Minibinder design against a protein phosphatase

The target is a protein phosphatase from Alphaproteobacteria.

Target sequence: MIHMQESDLEVAENEKSVAVPVHEVTHADGRKTMLYVGNQAAACDADTLLALNITSTLNVSVNIIVPAMQLADGTHVRRANVGLIDGNGNPASYLAGAVLTLHGLLNQASPGKPHYPAHRYGNVLVNCRGGRSRSVTVLGLYMHLTAPDQWPTLASAIDHIRTLRGNAAHYPLQPMIEMAERLIDHGALAKLLEI

Starting binder sequence: SPFAPLERSLEEAKQAAQRYVDAVDEYGAGKPELLARLSADVERAAAVARDDFEQLILRGLNDEPEWQELKKQFVEARGRVAEARKRTQ

Predicted structure:
């Protein structure tokens, strides 16, 4: 397996907020949600999250802490974390859990209570450190499993995200792809998303 | 200019925000149907501006100083509306 280092341009890019719209979900009630792929800097950038109406983030990097955040419009950003290793070493259940967590973020709002804030629907950012491998894999898998007419293979969803993001061809890393394909072949994750 | 659509939609969003803030300044919570209409206008205009921000991202223009400045103006307008909404509660 090839172990690739980040290029100097990629290292510099990690310092900038990167959040790219990759797939729109139209819900049964007509509500629309845009899914974004991006990096840690975007997940921590309140102004970008507000401008793009991102009200939830899913961090899929094991080594990243994404702090609590309130946007200028009063929105409390809902944070979910399913920390994946970039490459080998992830249990299949953790990649499946990231996909199910994303589905939950798209389909839940909370009215709040006097002692804790409401959460409103909005767009969702899936981030890892660079927005090139783990987050791309989670989104590609979700898009293929939930919109197979539009994304008939995992590769088609991942190619779309890679093109929009401008990532090098070796991203996402092959072990991430292989795990996602095993979950597709197994079939249980697709059935759980149907509920 | 590739920013012209966003400049227009952001100006509309800022004007909708100002109309809402002005109504709260004048009436407080005393005209709830007016405030509801103006609040809906604020959200519609914000959604149009958001679509324009997204299109500029897809064109790779979100690093430009113009995109960053327009984002700052949008955030400021959203904050003003949020503060005014608190005053009606």
């Amino acid at each position: 397996m090839i172990h690739m280092q980040e290029s100097d341009l990629e290292v510099a890019e990690n310092e900038k907020s990167v959040a790219v719209p990759v797939h729109e979900v139209t819900h049964a009630d007509g509500r629309k949600t845009m899914l974004y792929v991006g990096n840690q800097a975007a997940a921590c950038d309140a102004d970008t999250l507000l401008a793009l109406n991102i009200t939830s983030t899913l961090n899929v990097s094991v080594n990243i802490i994404v702090p609590a955040m309130q946007l200028a419009d009063g929105t409390h950003v809902r944070r979910a974390n399913v920390g994946l290793i970039d490459g080998n070493g992830n249990p299949a259940s953790y990649l499946a859990g990231a996909v199910l967590t994303l589905h939950g973020l798209l389909n839940q709002a909370s009215p709040g209570k006097p002692h804790y804030p409401a959460h409103r629907y909005g767009n969702v950012l899936v981030n890892c450190r660079g927005g090139r491998s783990r987050s791309v894999t989670v989104l590609g898998l979700y898009m293929h499993l939930t919109a197979p007419d539009q994304w008939p293979t995992l590769a088609s969803a991942i190619d779309h995200i890679r093109t929009l993001r401008g990532n090098a061809a070796h991203y996402p890393l092959q072990p991430m792809i292989e795990m996602a394909e095993r979950l597709i072949d197994h079939g249980a994750l697709a059935k759980l998303l149907e509920i | 200019s590739p920013f012209a659509p966003l400049e227009r939609s952001l100006e509309e969003a800022k004007q909708a925000a100002q109309r809402y803030v002005d109504a709260v300044d004048e009436y407080g919570a005393g005209k709830p149907e007016l405030l509801a209409r103006l609040s809906a206008d604020v959200e519609r205009a914000a959604a149009v501006a958001r679509d324009d921000f997204e299109q500029l991202i897809l064109r790779g223009l979100n690093d430009e100083p113009e995109w960053q400045e327009l984002k700052k103006q949008f955030v400021e307008a959203r904050g003003r509306v949020a503060e005014a909404r608190k005053r009606t509660q």

All structures and binding outcomes described here are computed predictions, not measurements.

1. Binder L34, on helix 2, has no lasting contact with the target. Which is predicted to bind more strongly, L34→R or the starting design? Neither; they look equivalent, so the starting design remains the current lead. Arginine finds no steady partner either, which probably explains why the added charge matters so little.

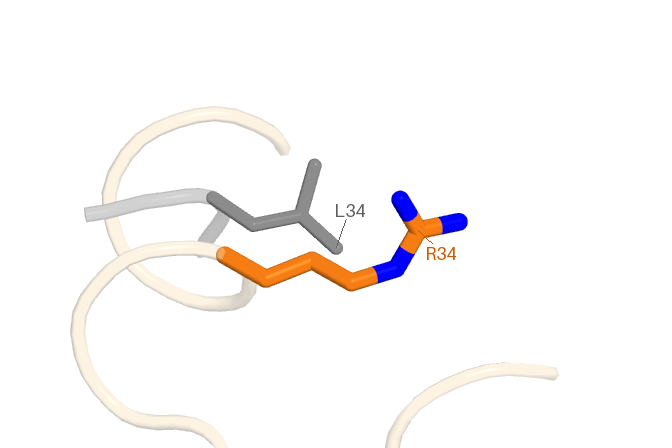
L34→R, with the old side chain gray and the new one orange; target residues, blue in the close-ups, are too distant to appear here. Here and below, any dashes link polar atoms that lie close in one sampled model; the text counts only contacts that most of the models share.

2. Binder L58, on helix 2, rests against target P21 and L164. Is L58→Y tolerated without loss of predicted affinity? Yes, with affinity about unchanged, and the current lead stays. Tyrosine keeps both contacts and hydrogen-bonds to the P21 backbone, while binder R50 gains a hydrogen bond to the backbone of target L50. The ring seems to replace leucine's bulk adequately, but the extra bonds bring no evident benefit.

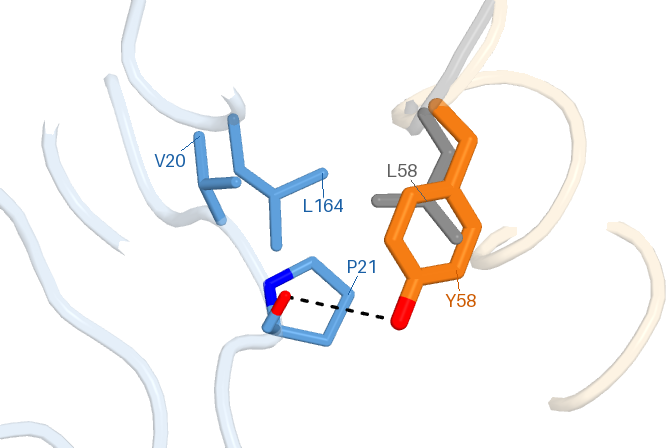
L58→Y beside target V20, P21 and L164.

3. Binder V75, on helix 3, sits against target D47 and L50. How does V75→H compare with the current lead in predicted affinity? It falls far short. The variant cannot be placed reliably on the target, so its contacts are unknown. A larger, polar ring may not fit the space that valine occupies.

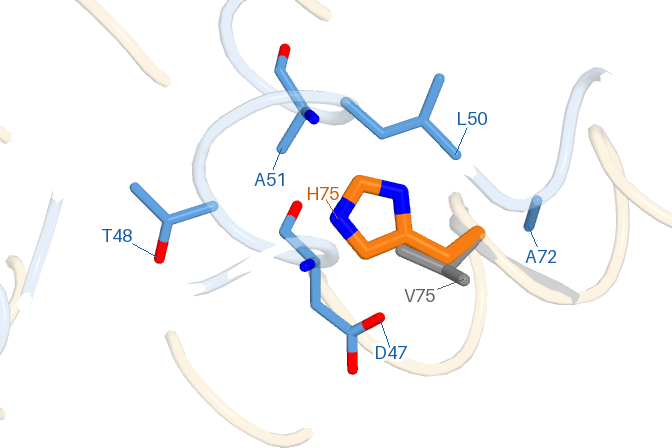
V75→H overlaid on the earlier design's pose, with target D47, T48, L50, A51 and A72.

4. Does L58→S, replacing the binder leucine that meets target P21 and L164, give tighter modelled binding than the current lead? No, binding is much weaker. Serine only grazes P21 and no longer reaches L164. Since tyrosine is tolerated here, the position probably needs enough bulk to cover this nonpolar patch.

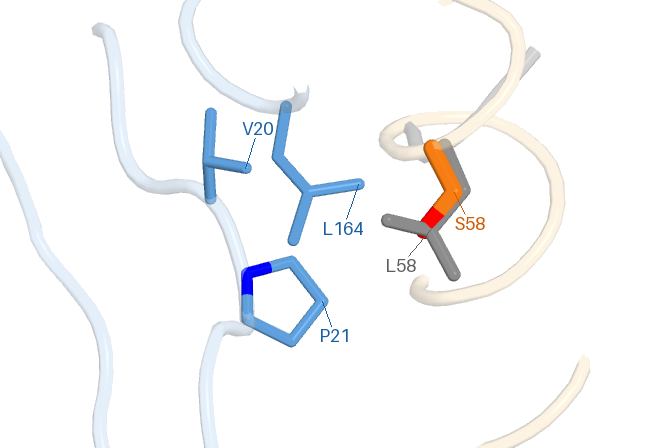
L58→S beside target V20, P21 and L164.

5. Binder I57, on helix 2, nestles among target V20, P21 and L52. How does I57→L look for binding? Poor; predicted binding deteriorates. Leucine keeps P21 and L52 but loses V20. Elsewhere, the salt bridge from binder D63 to target K16 disappears, while binder R78 gains packing against target D73. The two side chains are isomers, so isoleucine's branching near the backbone likely fits this surface better.

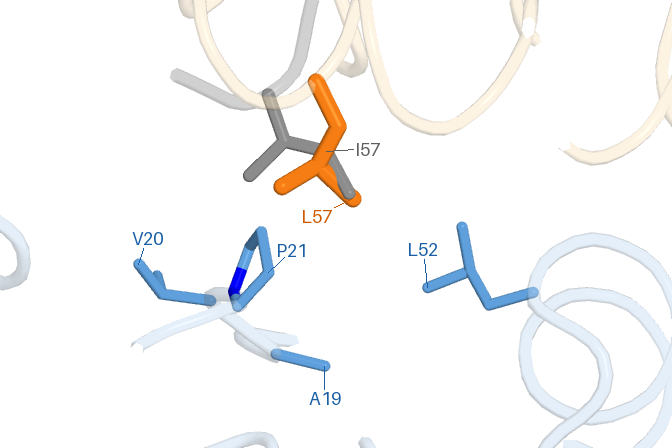
I57→L among target A19, V20, P21 and L52.

6. Binder K71, on helix 3, forms a salt bridge with target D45, hydrogen-bonds to T48 and lies against D47 and A51. Which is expected to bind more strongly, K71→H or the current lead? The current lead, by a wide margin. The binder adopts a different pose, in which histidine touches and hydrogen-bonds to target D73. Shorter and mostly uncharged, histidine probably cannot replace lysine beside the acidic D45.

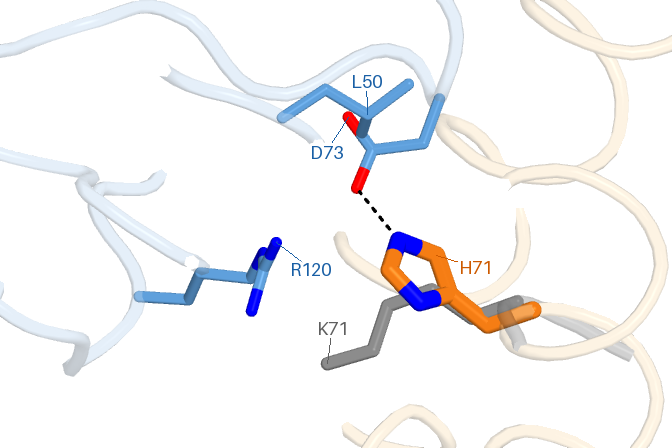
K71→H, with the earlier binder overlaid on the variant's pose, near target L50, D73 and R120.

7. Binder E54, on helix 2, touches target Y36 and hydrogen-bonds to it. Is E54→M tolerated without loss of affinity? Yes, and predicted affinity even improves, so this variant becomes the current lead. Methionine gives up Y36 to lie against target P21 and M34, and binder R50 gains contact with target A51. A long, flexible, nonpolar chain seems to suit these hydrophobic strand residues well enough to outweigh the lost hydrogen bond.

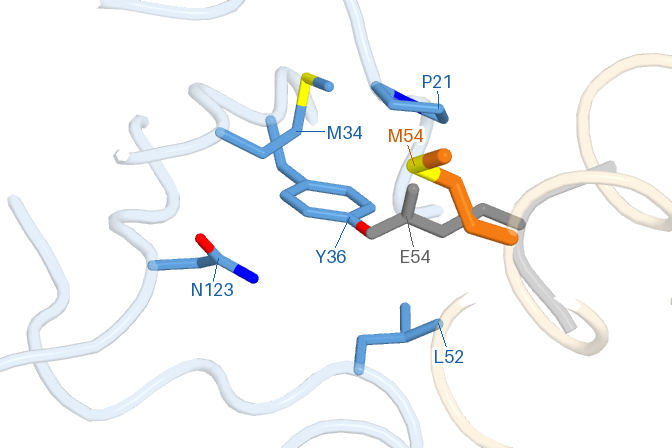
E54→M with target P21, M34, Y36, L52 and N123.

8. In the current lead, now carrying M54, binder R50 on helix 2 lies along target A51 and N53. How does R50→L compare in computed affinity? It falls well below the current lead. No dependable pose emerges, so contacts cannot explain the loss. One possibility is that the spot beside target N53 needs a side chain with a polar end.

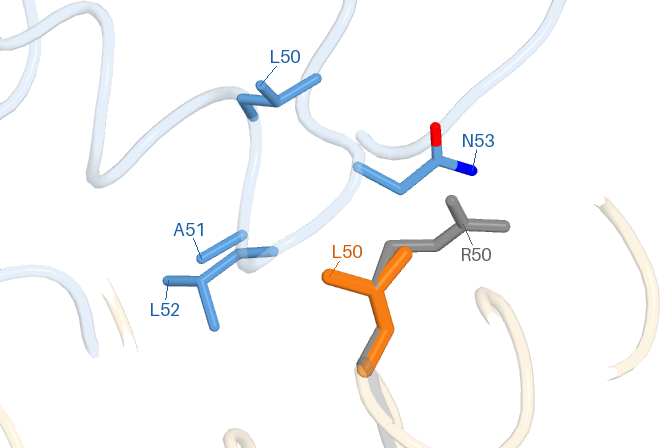
Binder R50→L overlaid on the earlier design's pose, with target L50, A51, L52 and N53.

9. Binder A47, on helix 2, makes no consistent contact with the target. Is the A47→D variant predicted to bind more tightly than the current lead? No, about as tightly, and the substitution is not kept. The new aspartate also lacks a steady partner. Binder R50 gains a hydrogen bond to the backbone of target L50 but comes near the likewise positive target R120; these effects may cancel, or both may be minor.

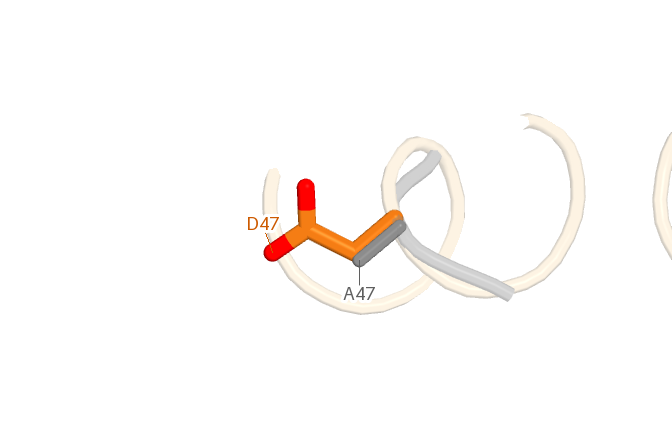
Binder A47→D, with no target residue near enough to be drawn.

10. Binder M54 contacts target P21 and M34. How does M54→L look for binding? Very poor; modelled binding drops sharply. Leucine keeps only P21, while binder F53 loses target A51 and binder I57 loses target V20. Hydrophobicity alone appears insufficient, and methionine's longer, unbranched chain may be what brings M34 within reach.

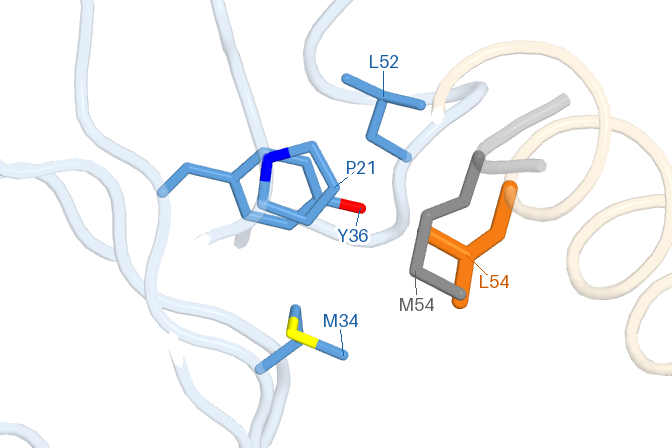
M54→L with target P21, M34, Y36 and L52.

11. Binder I57 still meets target V20, P21 and L52. Which is predicted to bind more strongly, I57→M or the current lead? The current lead, by far. Methionine retains L52 and reaches target A19 but lets go of V20 and P21. Both leucine and methionine lose V20 here, suggesting that this site depends on isoleucine's particular shape.

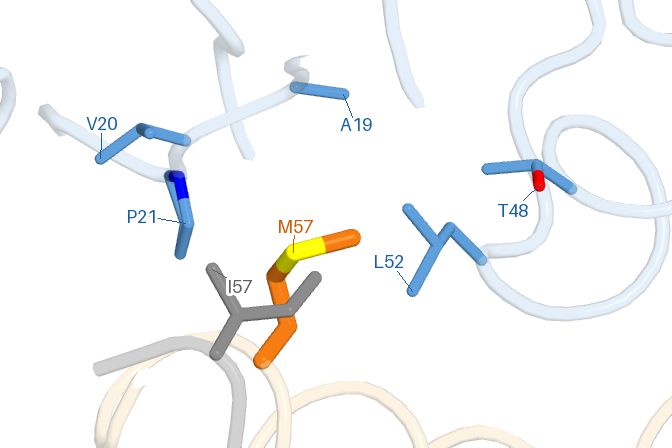
I57→M among target A19, V20, P21, T48 and L52.

12. Binder F74, on helix 3, covers target L50 and A51. Is F74→M tolerated without loss of affinity? No, much of the predicted affinity is lost. Methionine merely brushes A51, and binder R50 and F53 both lose their contact with that residue. New contacts from binder R50 to target L52 and from binder L58 to target L164 do not compensate. The broad, rigid ring probably helps seat the binder against this target helix.

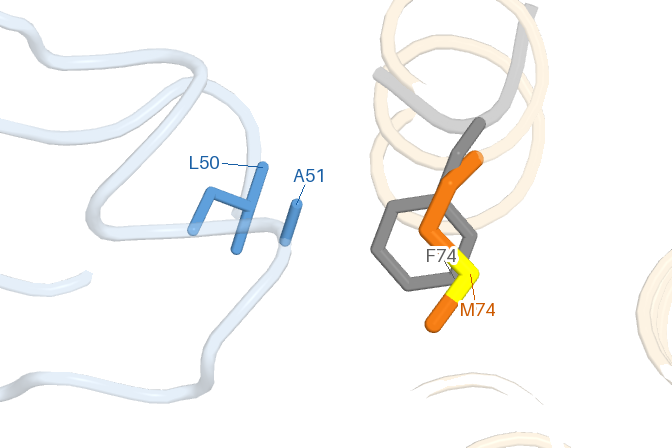
F74→M beside target L50 and A51.

13. Binder G79, on helix 3, makes only glancing contact with target A72. How does G79→I compare with the current lead in expected affinity? It lags far behind. Isoleucine does pack against A72, but binder F53 loses target A51. Added bulk at this target loop may wedge the surfaces apart, so a new contact need not be a gain.

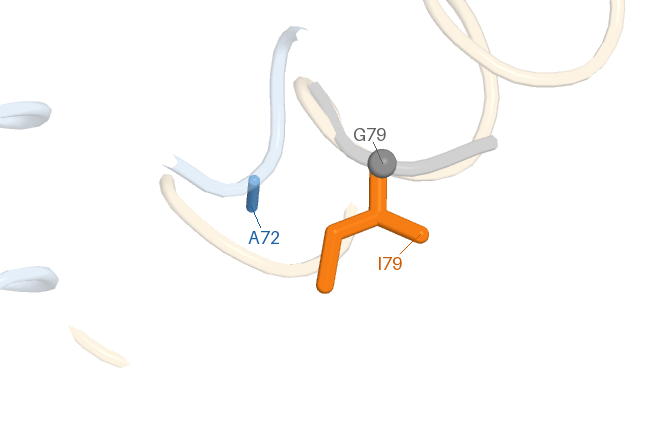
G79→I beside target A72.

14. With M54 in place, binder K71 still pairs with target D45, hydrogen-bonds to T48 and touches D47 and A51. Does K71→H in this background bind more tightly than the current lead? No, it is predicted to bind far less tightly. This time the binder's placement is too uncertain to assign contacts. A large loss in both backgrounds supports the idea that lysine's reach and charge anchor helix 3.

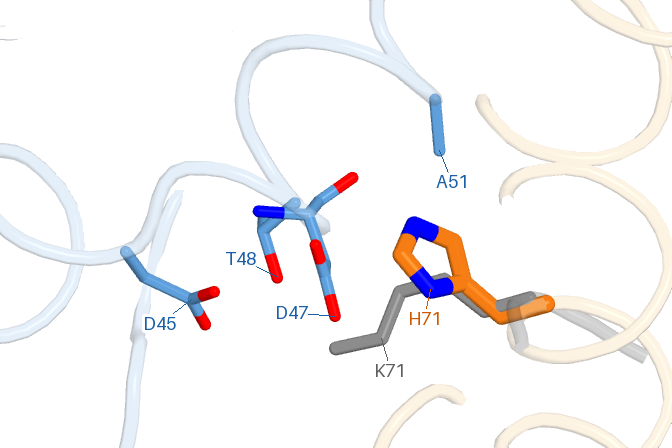
K71→H overlaid on the earlier design's pose, with target D45, D47, T48 and A51.

15. Binder R50 rests against target A51 and N53. How does R50→Q look for binding? Promising: predicted binding improves, and the variant becomes the current lead. Glutamine keeps both contacts and hydrogen-bonds to the backbone of target L50, which a leucine side chain cannot do. Arginine makes such a bond in variants 2 and 9 without a gain, so glutamine's smaller size or lack of charge may also contribute.

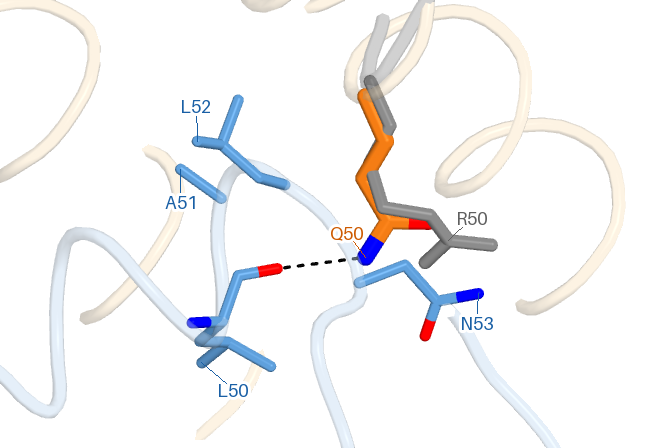
Binder R50→Q with target L50, A51, L52 and N53.

The best design overall carries R50→Q/E54→M. It is predicted to bind far better than the starting design, and its interface is modelled with confidence.

Final binder sequence: SPFAPLERSLEEAKQAAQRYVDAVDEYGAGKPELLARLSADVERAAAVAQDDFMQLILRGLNDEPEWQELKKQFVEARGRVAEARKRTQ

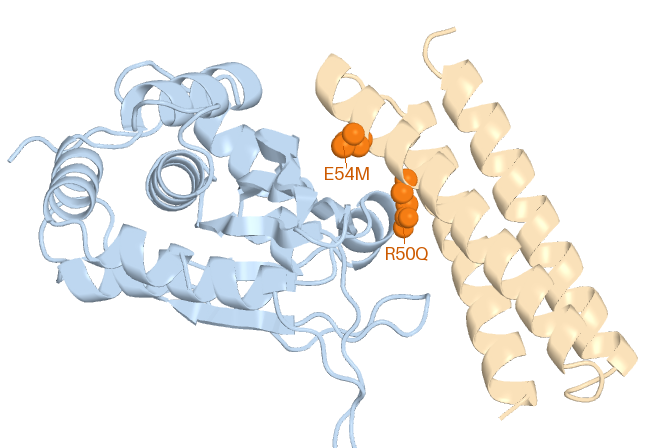
The whole final complex, with the target pale blue, the binder pale orange and the side chains changed by R50→Q/E54→M as orange spheres.

The predictions favor a binder whose helix 2 fits closely against the target's nonpolar strand residues. That means methionine at 54 to reach target P21 and M34, isoleucine at 57 for V20, P21 and L52, and a bulky leucine or tyrosine at 58 over P21. At binder position 50 they favor neutral, polar glutamine, bonded to the backbone of target L50.

On helix 3, they favor lysine at 71 for target D45 and T48, phenylalanine at 74 over L50 and A51, compact valine at 75 against D47 and L50, and glycine over isoleucine at 79. Binder F53 on target A51 and the salt bridges from binder D63 and R78 to target K16 and D73, respectively, also belong to the modelled interface, though no variant tests them directly. Binder positions 34 and 47 accept the charged residues tried. The predictions argue against histidine at 71 or 75, serine at 58, leucine at 50, and treating hydrophobic side chains as interchangeable at 54, 57 or 74.